The starting design is a 78-residue minibinder with two main helices, the first of which lies against its target, a polyketide cyclase.

Target sequence: MYPCERVDLTFIRDAKFRFSNSVDLAITPEQLFEVLSDADSWPQWAKVITGVTWTSPKPYGIGTTRTVNMLGGLVGDEEFLAWEPYTYLAFRFNTCSNKVVAAFAEEYRVEETPGGCRLTWTVAQKANGPARFGLIVGGPLMNLSFRWFLANLRRYTDKRFH

Starting binder: DYYIQFLIMIAKLLRAMVEDKKERLEEKLEEMDNDDDDEDDEEKREKIKKAIEILEEIEKILAEITPILEYYYFISQQ

Folding the sequences together gives this model.
């Protein structure tokens, strides 16, 4: 495990390599936070994730930690920077199993809608060395993947709550 | 070797995306078979079947590449 830059919320706003996408969900913001708090839900929609283990006890909030296992054997240890029921949460990598990752952070912004809620998901990242050029050329594929994950989240939440 | 690990992740993610798209097209095809009132169904069915064939070829390529990448990653750690 290699240390990542201990970024704050301004990194998510200002990062050069960031992707932001939205999905409308037919669930309440409270139900969405229930899903995001559930370790077993993450592999069902964020298909790069193979497992999540919470390493802090409930109740979850700022400073809560978790370990995320990903395809290819990648591992990230995450710390929550914000936890605001039921409108906002954000986290960063503290460490990563692959030293190419210099920084990685995500935020989840939730708005009520007449049909349920709207999730806006922003992923911000920084790579060490020449890998930053991979972010430039691979950006459209990465964004396509994030949109696909949000489509899976819609399908998962429809199935789970309806 | 760290770059190979990301290529493995990408290959596995692409396989999952292709499998998902194929499944959704198969569901659409089954849905169309249960509804015979659509006058342009046959042309749509043929387009969907062709898309599924293309996705199956992509699945084959990814399935062949993934273990090669995993082997090179494994030996890079020896």
């Amino acid at each position: 495990m290699y240390p990542c830059e201990r970024v704050d919320l301004t990194f998510i706003r200002d990062a050069k390599f960031r992707f932001s996408n939205s999905v409308d969900l037919a669930i309440t913001p409270e139900q969405l936070f229930e899903v995001l708090s559930d370790a077993d839900s993450w592999p069902q929609w964020a298909k790069v994730i193979t497992g999540v283990t919470w390493t802090s006890p409930k109740p979850y909030g700022i400073g809560t930690t978790r370990t995320v296992n990903m395809l290819g054997g990648l591992v990230g240890d995450e710390e929550f920077l914000a936890w605001e029921p039921y409108t906002y949460l954000a986290f960063r990598f503290n460490t990563c199993s692959n030293k190419v990752v210099a920084a990685f952070a995500e935020e989840y912004r939730v708005e009520e809608t007449p049909g349920g809620c709207r999730l806006t998901w922003t992923v911000a990242q920084k790579a060490n060395g020449p890998a930053r050029f991979g972010l430039i050329v691979g950006g459209p594929l990465m964004n396509l993947s994030f949109r696909w994950f949000l489509a899976n989240l819609r399908r998962y939440t429809d199935k789970r709550f309806h | 070797d760290y770059y190979i690990q990301f290529l493995i992740m990408i290959a596995k993610l692409l396989r999952a995306m292709v499998e998902d798209k194929k499944e959704r097209l198969e569901e659409k095809l089954e849905e169309m078979d249960n509804d015979d009132d659509d006058e342009d169904d046959e042309e749509k069915r043929e387009k969907i079947k062709k898309a599924i064939e293309i996705l199956e070829e992509i699945e084959k390529i990814l399935a062949e590449i993934t273990p090669i990448l995993e082997y090179y990653y494994f030996i890079s750690q020896q």

That helix begins beside the target's N98 to V100 loop, passes target L74, L71 and V48, and ends near target W148 and R155. All structures and outcomes here are computed predictions, not laboratory measurements. Each variant is made from the parent, the best design so far. Residues belong to the binder unless marked as the target's.

## Variant 1

Is the binder stronger, weaker or unchanged with F to I at position 6, I to T at 8 and D to T at 20? F6 touches target L74, N98, V100 and V101, and I8 meets target G72. D20 hydrogen-bonds to target W148 and forms a salt bridge with target R155.

Result: Much weaker, by prediction, with no reliable placement on the target. Losing the salt bridge may contribute, but no mutation is tested alone.

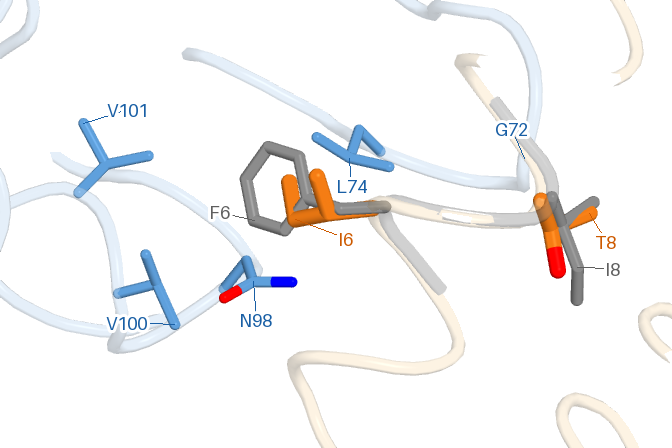
F to I at 6 and I to T at 8 near target G72, L74 and N98, with old side chains gray, new ones orange and target residues blue. These views use one predicted model apiece and draw its polar contacts as dashes; only those that persist from model to model count as bonds in the text.

## Variant 2

True or false: Y to F at position 3, Q to N at 5 and M to Y at 17 reduce binding? Y3 touches target V100 and A131, Q5 hydrogen-bonds to target G72 and N98, and M17 rests on target L144 and W148.

Result: True, predicted binding declines. N5 keeps the hydrogen bonds, but F3 loses target V100 and Y17 loses target L144, suggesting poorer hydrophobic packing.

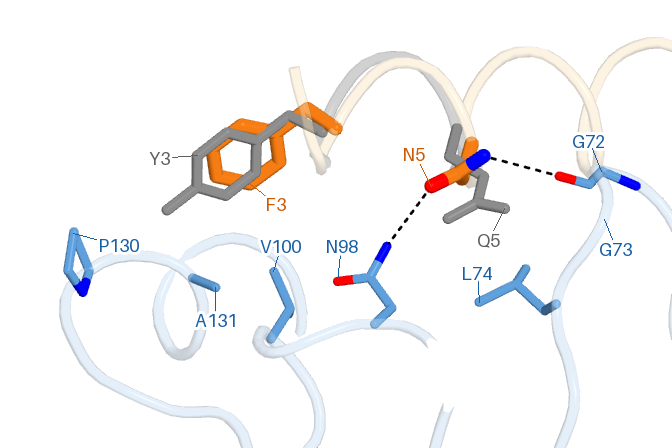
Q to N at 5 and Y to F at 3 beside target G72, N98, V100 and A131.

## Variant 3

Does binding survive L to F at position 14, A to R at 16 and D to K at 20 intact? L14 touches target L141, A16 meets target W148, and D20 engages target W148 and R155.

Result: No, modelled binding weakens sharply, and the binder's position becomes uncertain. The new positive charges may repel target R155.

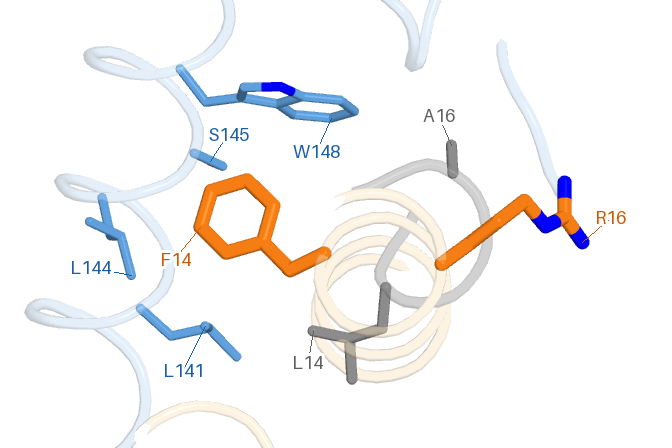
L to F at 14 and A to R at 16 near target L141 and W148.

## Variant 4

Does binding rise after Y to M at position 2, L to F at 13 and R to Q at 24? Binder Y2 contacts the target's Y2, N98 and K99. L13 nestles among target K47, V48, L71 and F149, while R24 lies near the like-charged target R155.

Result: No, it is predicted to fall steeply, leaving no dependable complex. A rigid ring may fit poorly in leucine's space, though losing the tyrosine could also matter.

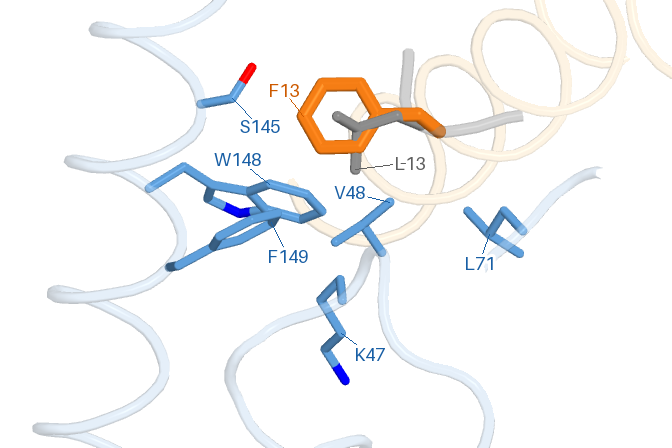
L to F at 13 among target V48, L71 and F149.

## Variant 5

Do F to V at position 6, L to F at 13 and L to P at 14 weaken or strengthen the grip? F6 rests on the target's N98 loop, L13 lies by target V48 and F149, and L14 meets target L141.

Result: They greatly weaken the computed grip, and no clear arrangement emerges. Proline lacks the backbone hydrogen a helix needs, so it may distort the binding face.

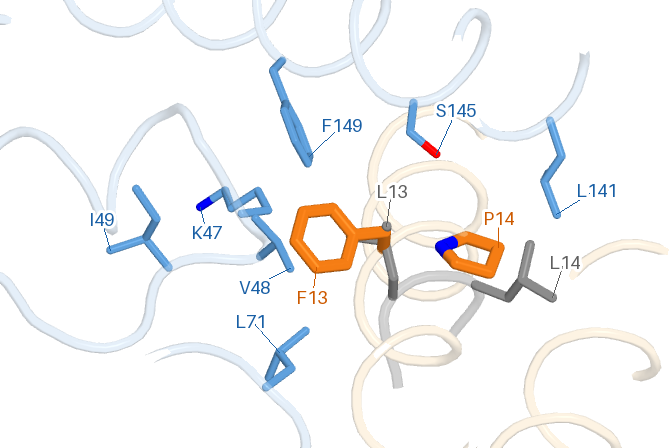
L to F at 13 and L to P at 14, overlaid on the parent's pose near target V48, L141 and F149.

## Variant 6

Stronger, weaker or unchanged: which describes Q to A at position 5, F to V at 6, L to Y at 13 and M to L at 17? Q5 and F6 contact target L74 and N98, L13 meets target V48 and F149, and M17 touches target L144 and W148.

Result: Much weaker in the prediction, with no trustworthy contacts to inspect. Alanine cannot make glutamine's side-chain hydrogen bonds, and a ring at 13 is again a suspect.

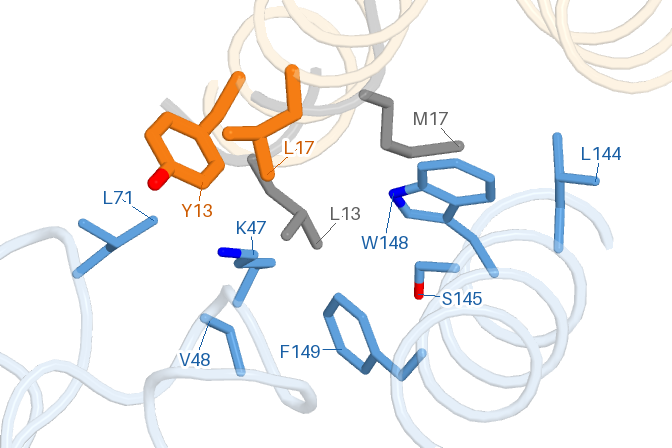
L to Y at 13 and M to L at 17 beside target V48, W148 and F149.

## Variant 7

True or false: M to F at position 17, E to K at 23 and R to L at 24 leave binding below the parent's? M17 touches target L144 and W148, E23 has no lasting contact, and R24 neighbours target R155.

Result: False, expected binding is about the same, and the parent stays. F17 and L13 lean on target W148, while L24 only grazes target R155. Removing the like-charge pairing brings no evident benefit in this combination.

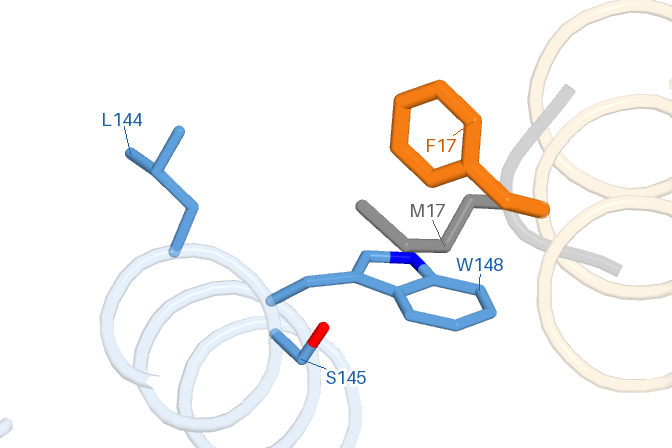
M to F at 17 near target L144, S145 and W148.

## Variant 8

Is binding intact after Y to R at position 3, F to Y at 6 and L to F at 13? Y3 touches target V100 and A131, F6 lies on the target's N98 loop, and L13 sits by target V48 and F149.

Result: No, predicted binding drops heavily, and the binder cannot be placed reliably. Every aromatic at 13 so far accompanies a large loss, suggesting limited room, although other mutations always come with it.

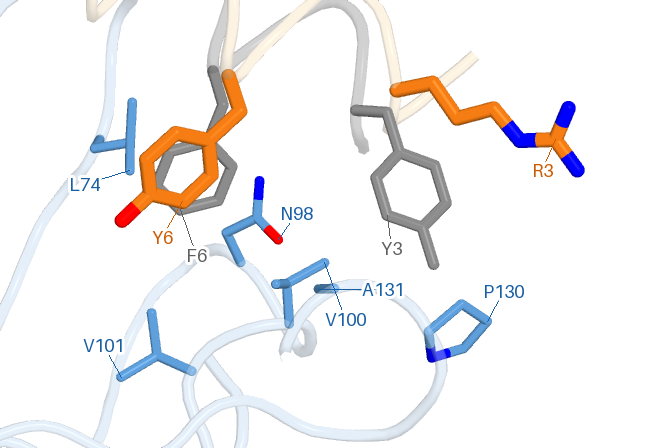
F to Y at 6 and Y to R at 3, overlaid on the parent's pose near target N98, V100 and A131.

## Variant 9

Does binding rise with F to I at position 6, A to L at 16, K to T at 44 and Q to E at 77? F6 touches target L74, N98, V100 and V101, and A16 meets target W148. K44 and Q77, on the second helix, have no regular contacts.

Result: Yes, predicted binding rises, and this variant becomes the parent. I6 keeps only target N98, L16 rests on target W148, and R24 now presses against target R155. Leucine may cover the tryptophan better than alanine, though its effect is not isolated. Since I6 is tolerated here, variant 1's loss more likely involves position 8 or 20.

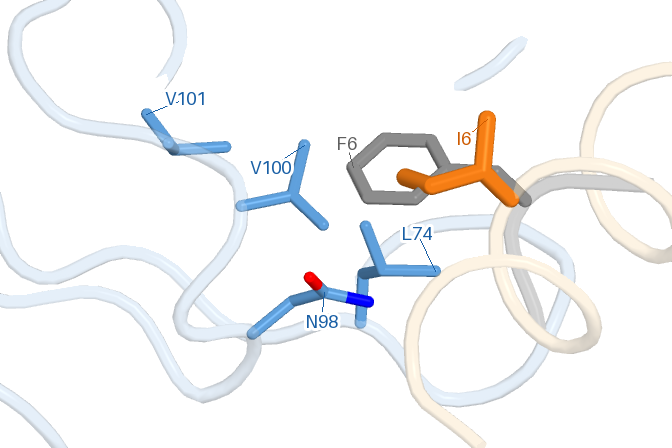
F to I at 6 beside target L74, N98, V100 and V101.

## Variant 10

Do M to A at position 9, L to S at 14 and R to A at 24 tighten or loosen the grip? M9 spans target V48, L71 and L74, L14 touches target L141, and R24 meets target R155.

Result: They loosen the modelled grip. A9 reaches only target L71, while S14 and A24 lose contact. Positions 5, 6 and 8 gain contacts along target G72 to L74, apparently too little to replace the lost packing.

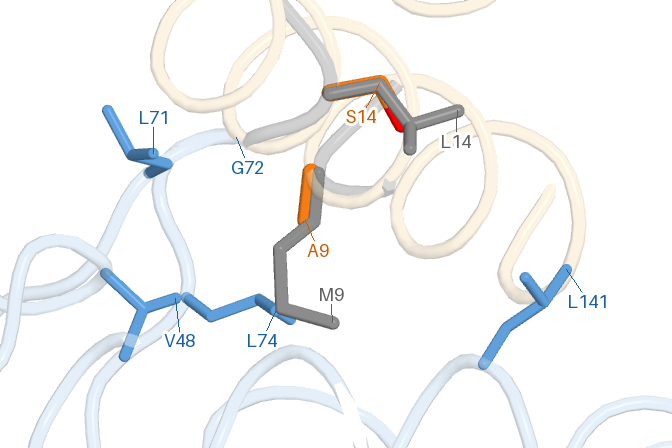
M to A at 9 and L to S at 14 near target V48, L71, L74 and L141.

## Variant 11

Is the binder stronger, weaker or unchanged with I to R at position 6, L to P at 13, D to Q at 20 and R to E at 24? I6 touches target N98, L13 lies by target V48 and F149, and D20 and R24 both meet target R155.

Result: Far weaker, as computed, without a credible bound structure. Proline probably disturbs the helix, and neutral glutamine cannot preserve the salt bridge.

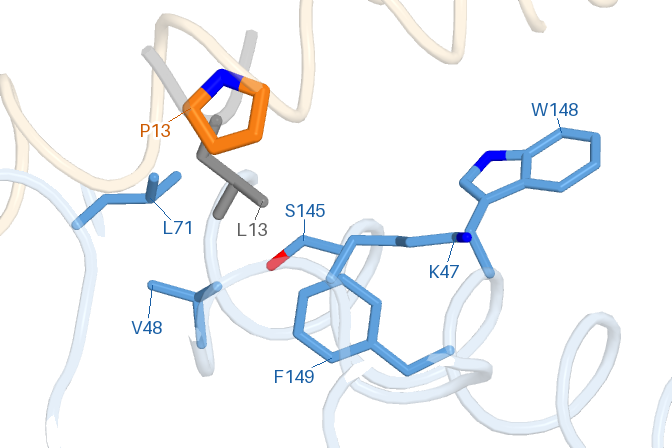
L to P at 13 among target V48, L71 and F149.

## Variant 12

True or false: Y to Q at position 2, Y to W at 3, M to Y at 9 and L to M at 14 reduce binding? Binder Y2 contacts target Y2, N98 and K99, and Y3 meets target V100 and A131. M9 spans target V48, L71 and L74, and L14 touches target L141.

Result: True, predicted binding is much poorer. The binder shifts, with W3 reaching target F133 and G134 and Y9 hydrogen-bonding to the backbone of target L71. Meanwhile Q5 loses target G72 and L74, and I6 leaves target N98. The larger rings may push the helix from its seat.

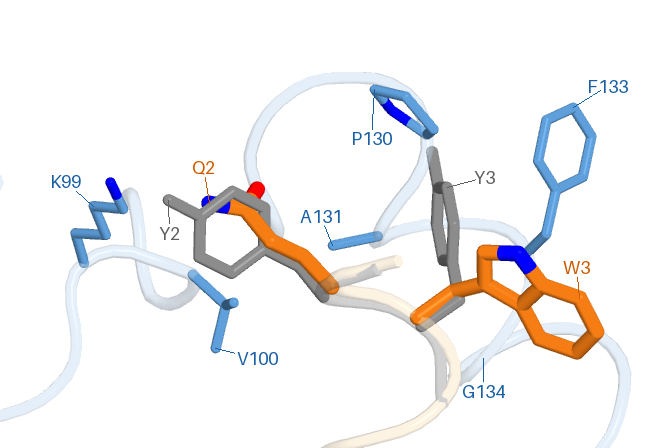
Y to Q at 2 and Y to W at 3 near target V100, A131 and F133, with the parent overlaid on the new pose.

## Variant 13

Does binding survive Y to P at position 2, M to F at 17 and T to I at 66 intact? Binder Y2 contacts target Y2, N98 and K99, M17 touches target L144, S145 and W148, and T66 has no lasting contact.

Result: Yes, and it is predicted to improve, making this the new parent. P2 keeps the backbone hydrogen bond to target N98 and touches target K99 and V100. F17 and L13 meet target W148, I8 gains target G72, L16 moves from target W148 to target L71, and L14 loses target L141. Proline often suits a helix's first turn, which may help, but the credit cannot be divided.

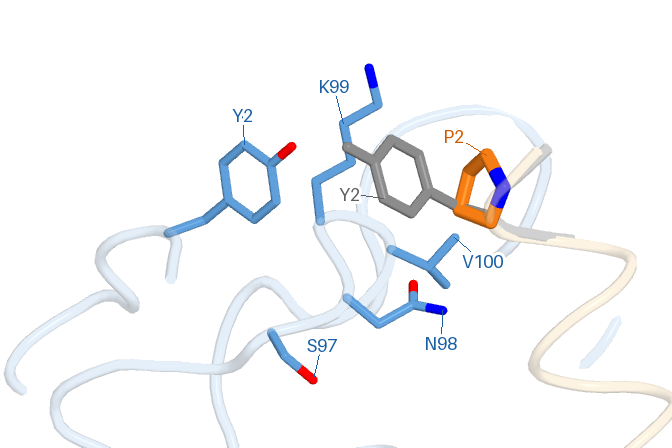
Y to P at 2 beside the target's Y2, N98, K99 and V100.

## Variant 14

Does binding rise after Q to N at position 5, K to N at 12, F to L at 17 and R to Q at 24? Q5 contacts target G72, L74 and N98, K12 touches target L71, F17 meets target W148, and R24 neighbours target R155.

Result: No, expected binding falls. N12 and L17 keep their partners, but N5 retains only the hydrogen bond to target G72, and L16 loses target L71. Asparagine's shorter reach may contribute, although it keeps its contacts in variant 2.

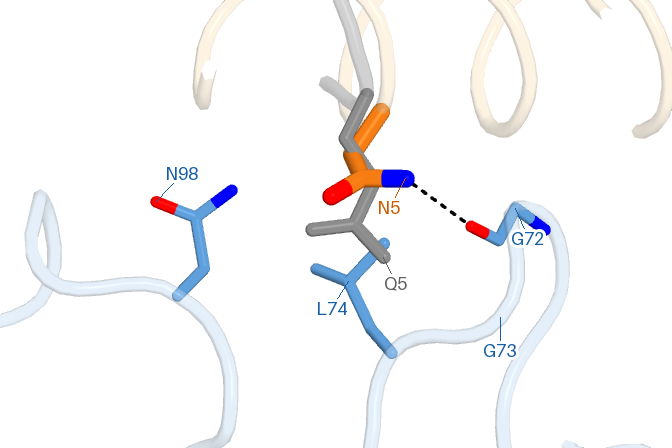
Q to N at 5 near target G72, L74 and N98.

## Variant 15

Do R to L at position 24, D to G at 35 and E to S at 53 weaken or strengthen the grip? R24 lies near target R155, while D35 in the loop and E53 on the second helix have no regular contacts.

Result: Neither, the computed grip is essentially unchanged, and the parent stays. L24 merely brushes target R155. As in variant 7, the neighbouring positive charges appear to cost little.

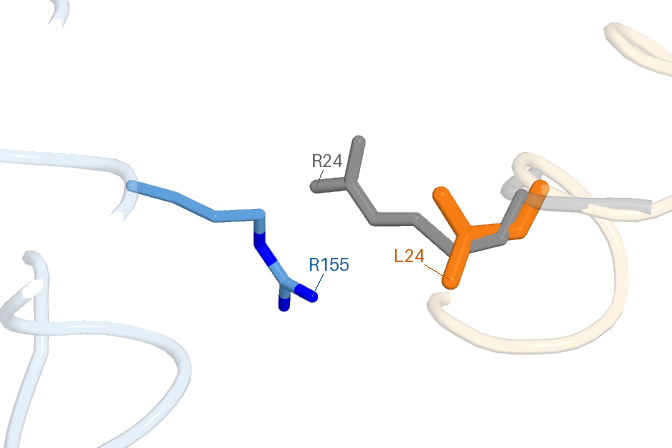
R to L at 24 beside target R155.

## Variant 16

Stronger, weaker or unchanged: where do R to Y at position 15, D to A at 37 and K to E at 49 belong? These sit in the first helix, loop and second helix respectively, none in sustained contact with the target.

Result: No appreciable change is predicted, so the parent stays. The replacements also remain off the interface, which probably explains it.

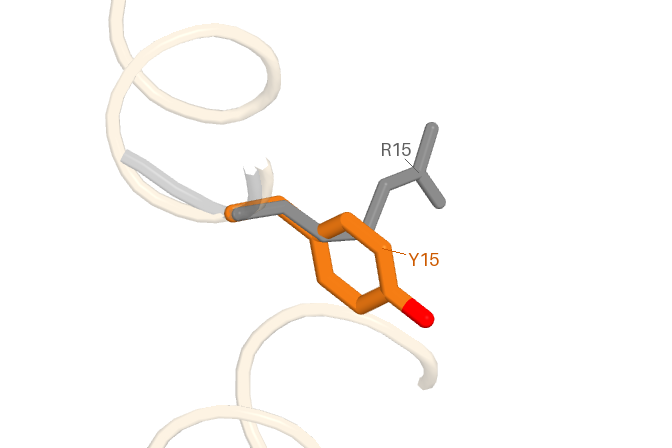
R to Y at 15, with no target residue close enough to draw.

## Variant 17

True or false: K to P at position 12, L to R at 16, D to E at 20 and R to K at 24 reduce binding? K12 and L16 touch target L71, D20 engages target W148 and R155, and R24 neighbours target R155.

Result: True, modelled binding is far weaker. The binder sits differently, and none of the new residues holds a contact. A mid-helix proline and a charge replacing hydrophobic leucine are plausible causes.

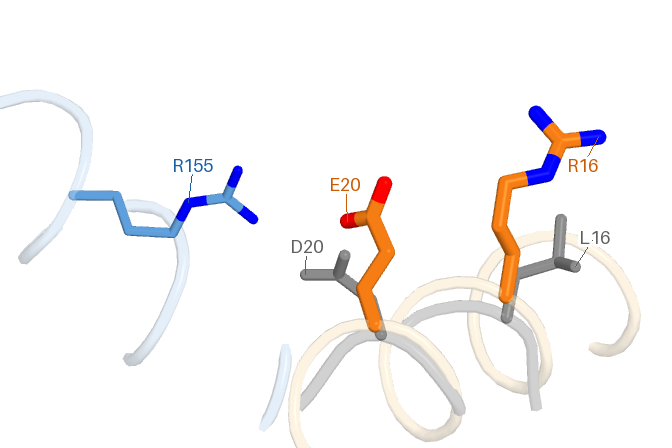
D to E at 20 and L to R at 16 with target R155, the parent overlaid on the new pose.

## What does this target want?

The best design is variant 13, predicted to bind far better than the start. It carries I6, L16, T44 and E77 from variant 9, plus P2, F17 and I66.

Final binder: DPYIQILIMIAKLLRLFVEDKKERLEEKLEEMDNDDDDEDDEETREKIKKAIEILEEIEKILAEIIPILEYYYFISEQ

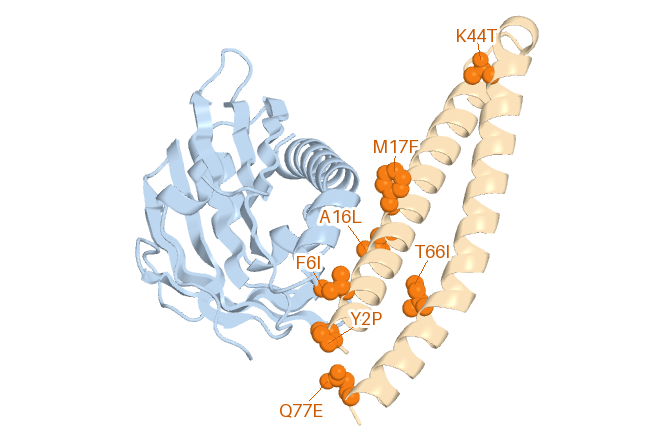
The final complex, with the target pale blue, the binder pale orange and side chains that differ from the start as orange spheres.

The predictions favor an unbroken helix with a hydrophobic middle and polar anchors on either side, although grouped mutations make each preference an inference. In the middle, flexible M9 spans target V48, L71 and L74, and leucine at 13 fits between target V48 and F149. K12 and L16 lie against target L71, while phenylalanine or methionine at 17 covers target W148.

Near the helix's start, the favored design has proline at 2, tyrosine at 3 and isoleucine at 6 along the target's N98 loop, with glutamine at 5 hydrogen-bonding to target G72 and N98. Toward the other end, aspartate at 20 joins target W148 and R155. Position 24 and the tested sites off the interface appear more forgiving.

The predictions argue against aromatics at 13, replacing D20, shortening Q5, exchanging M9 for alanine or tyrosine, arginine at 16, and proline in the middle of the binding helix.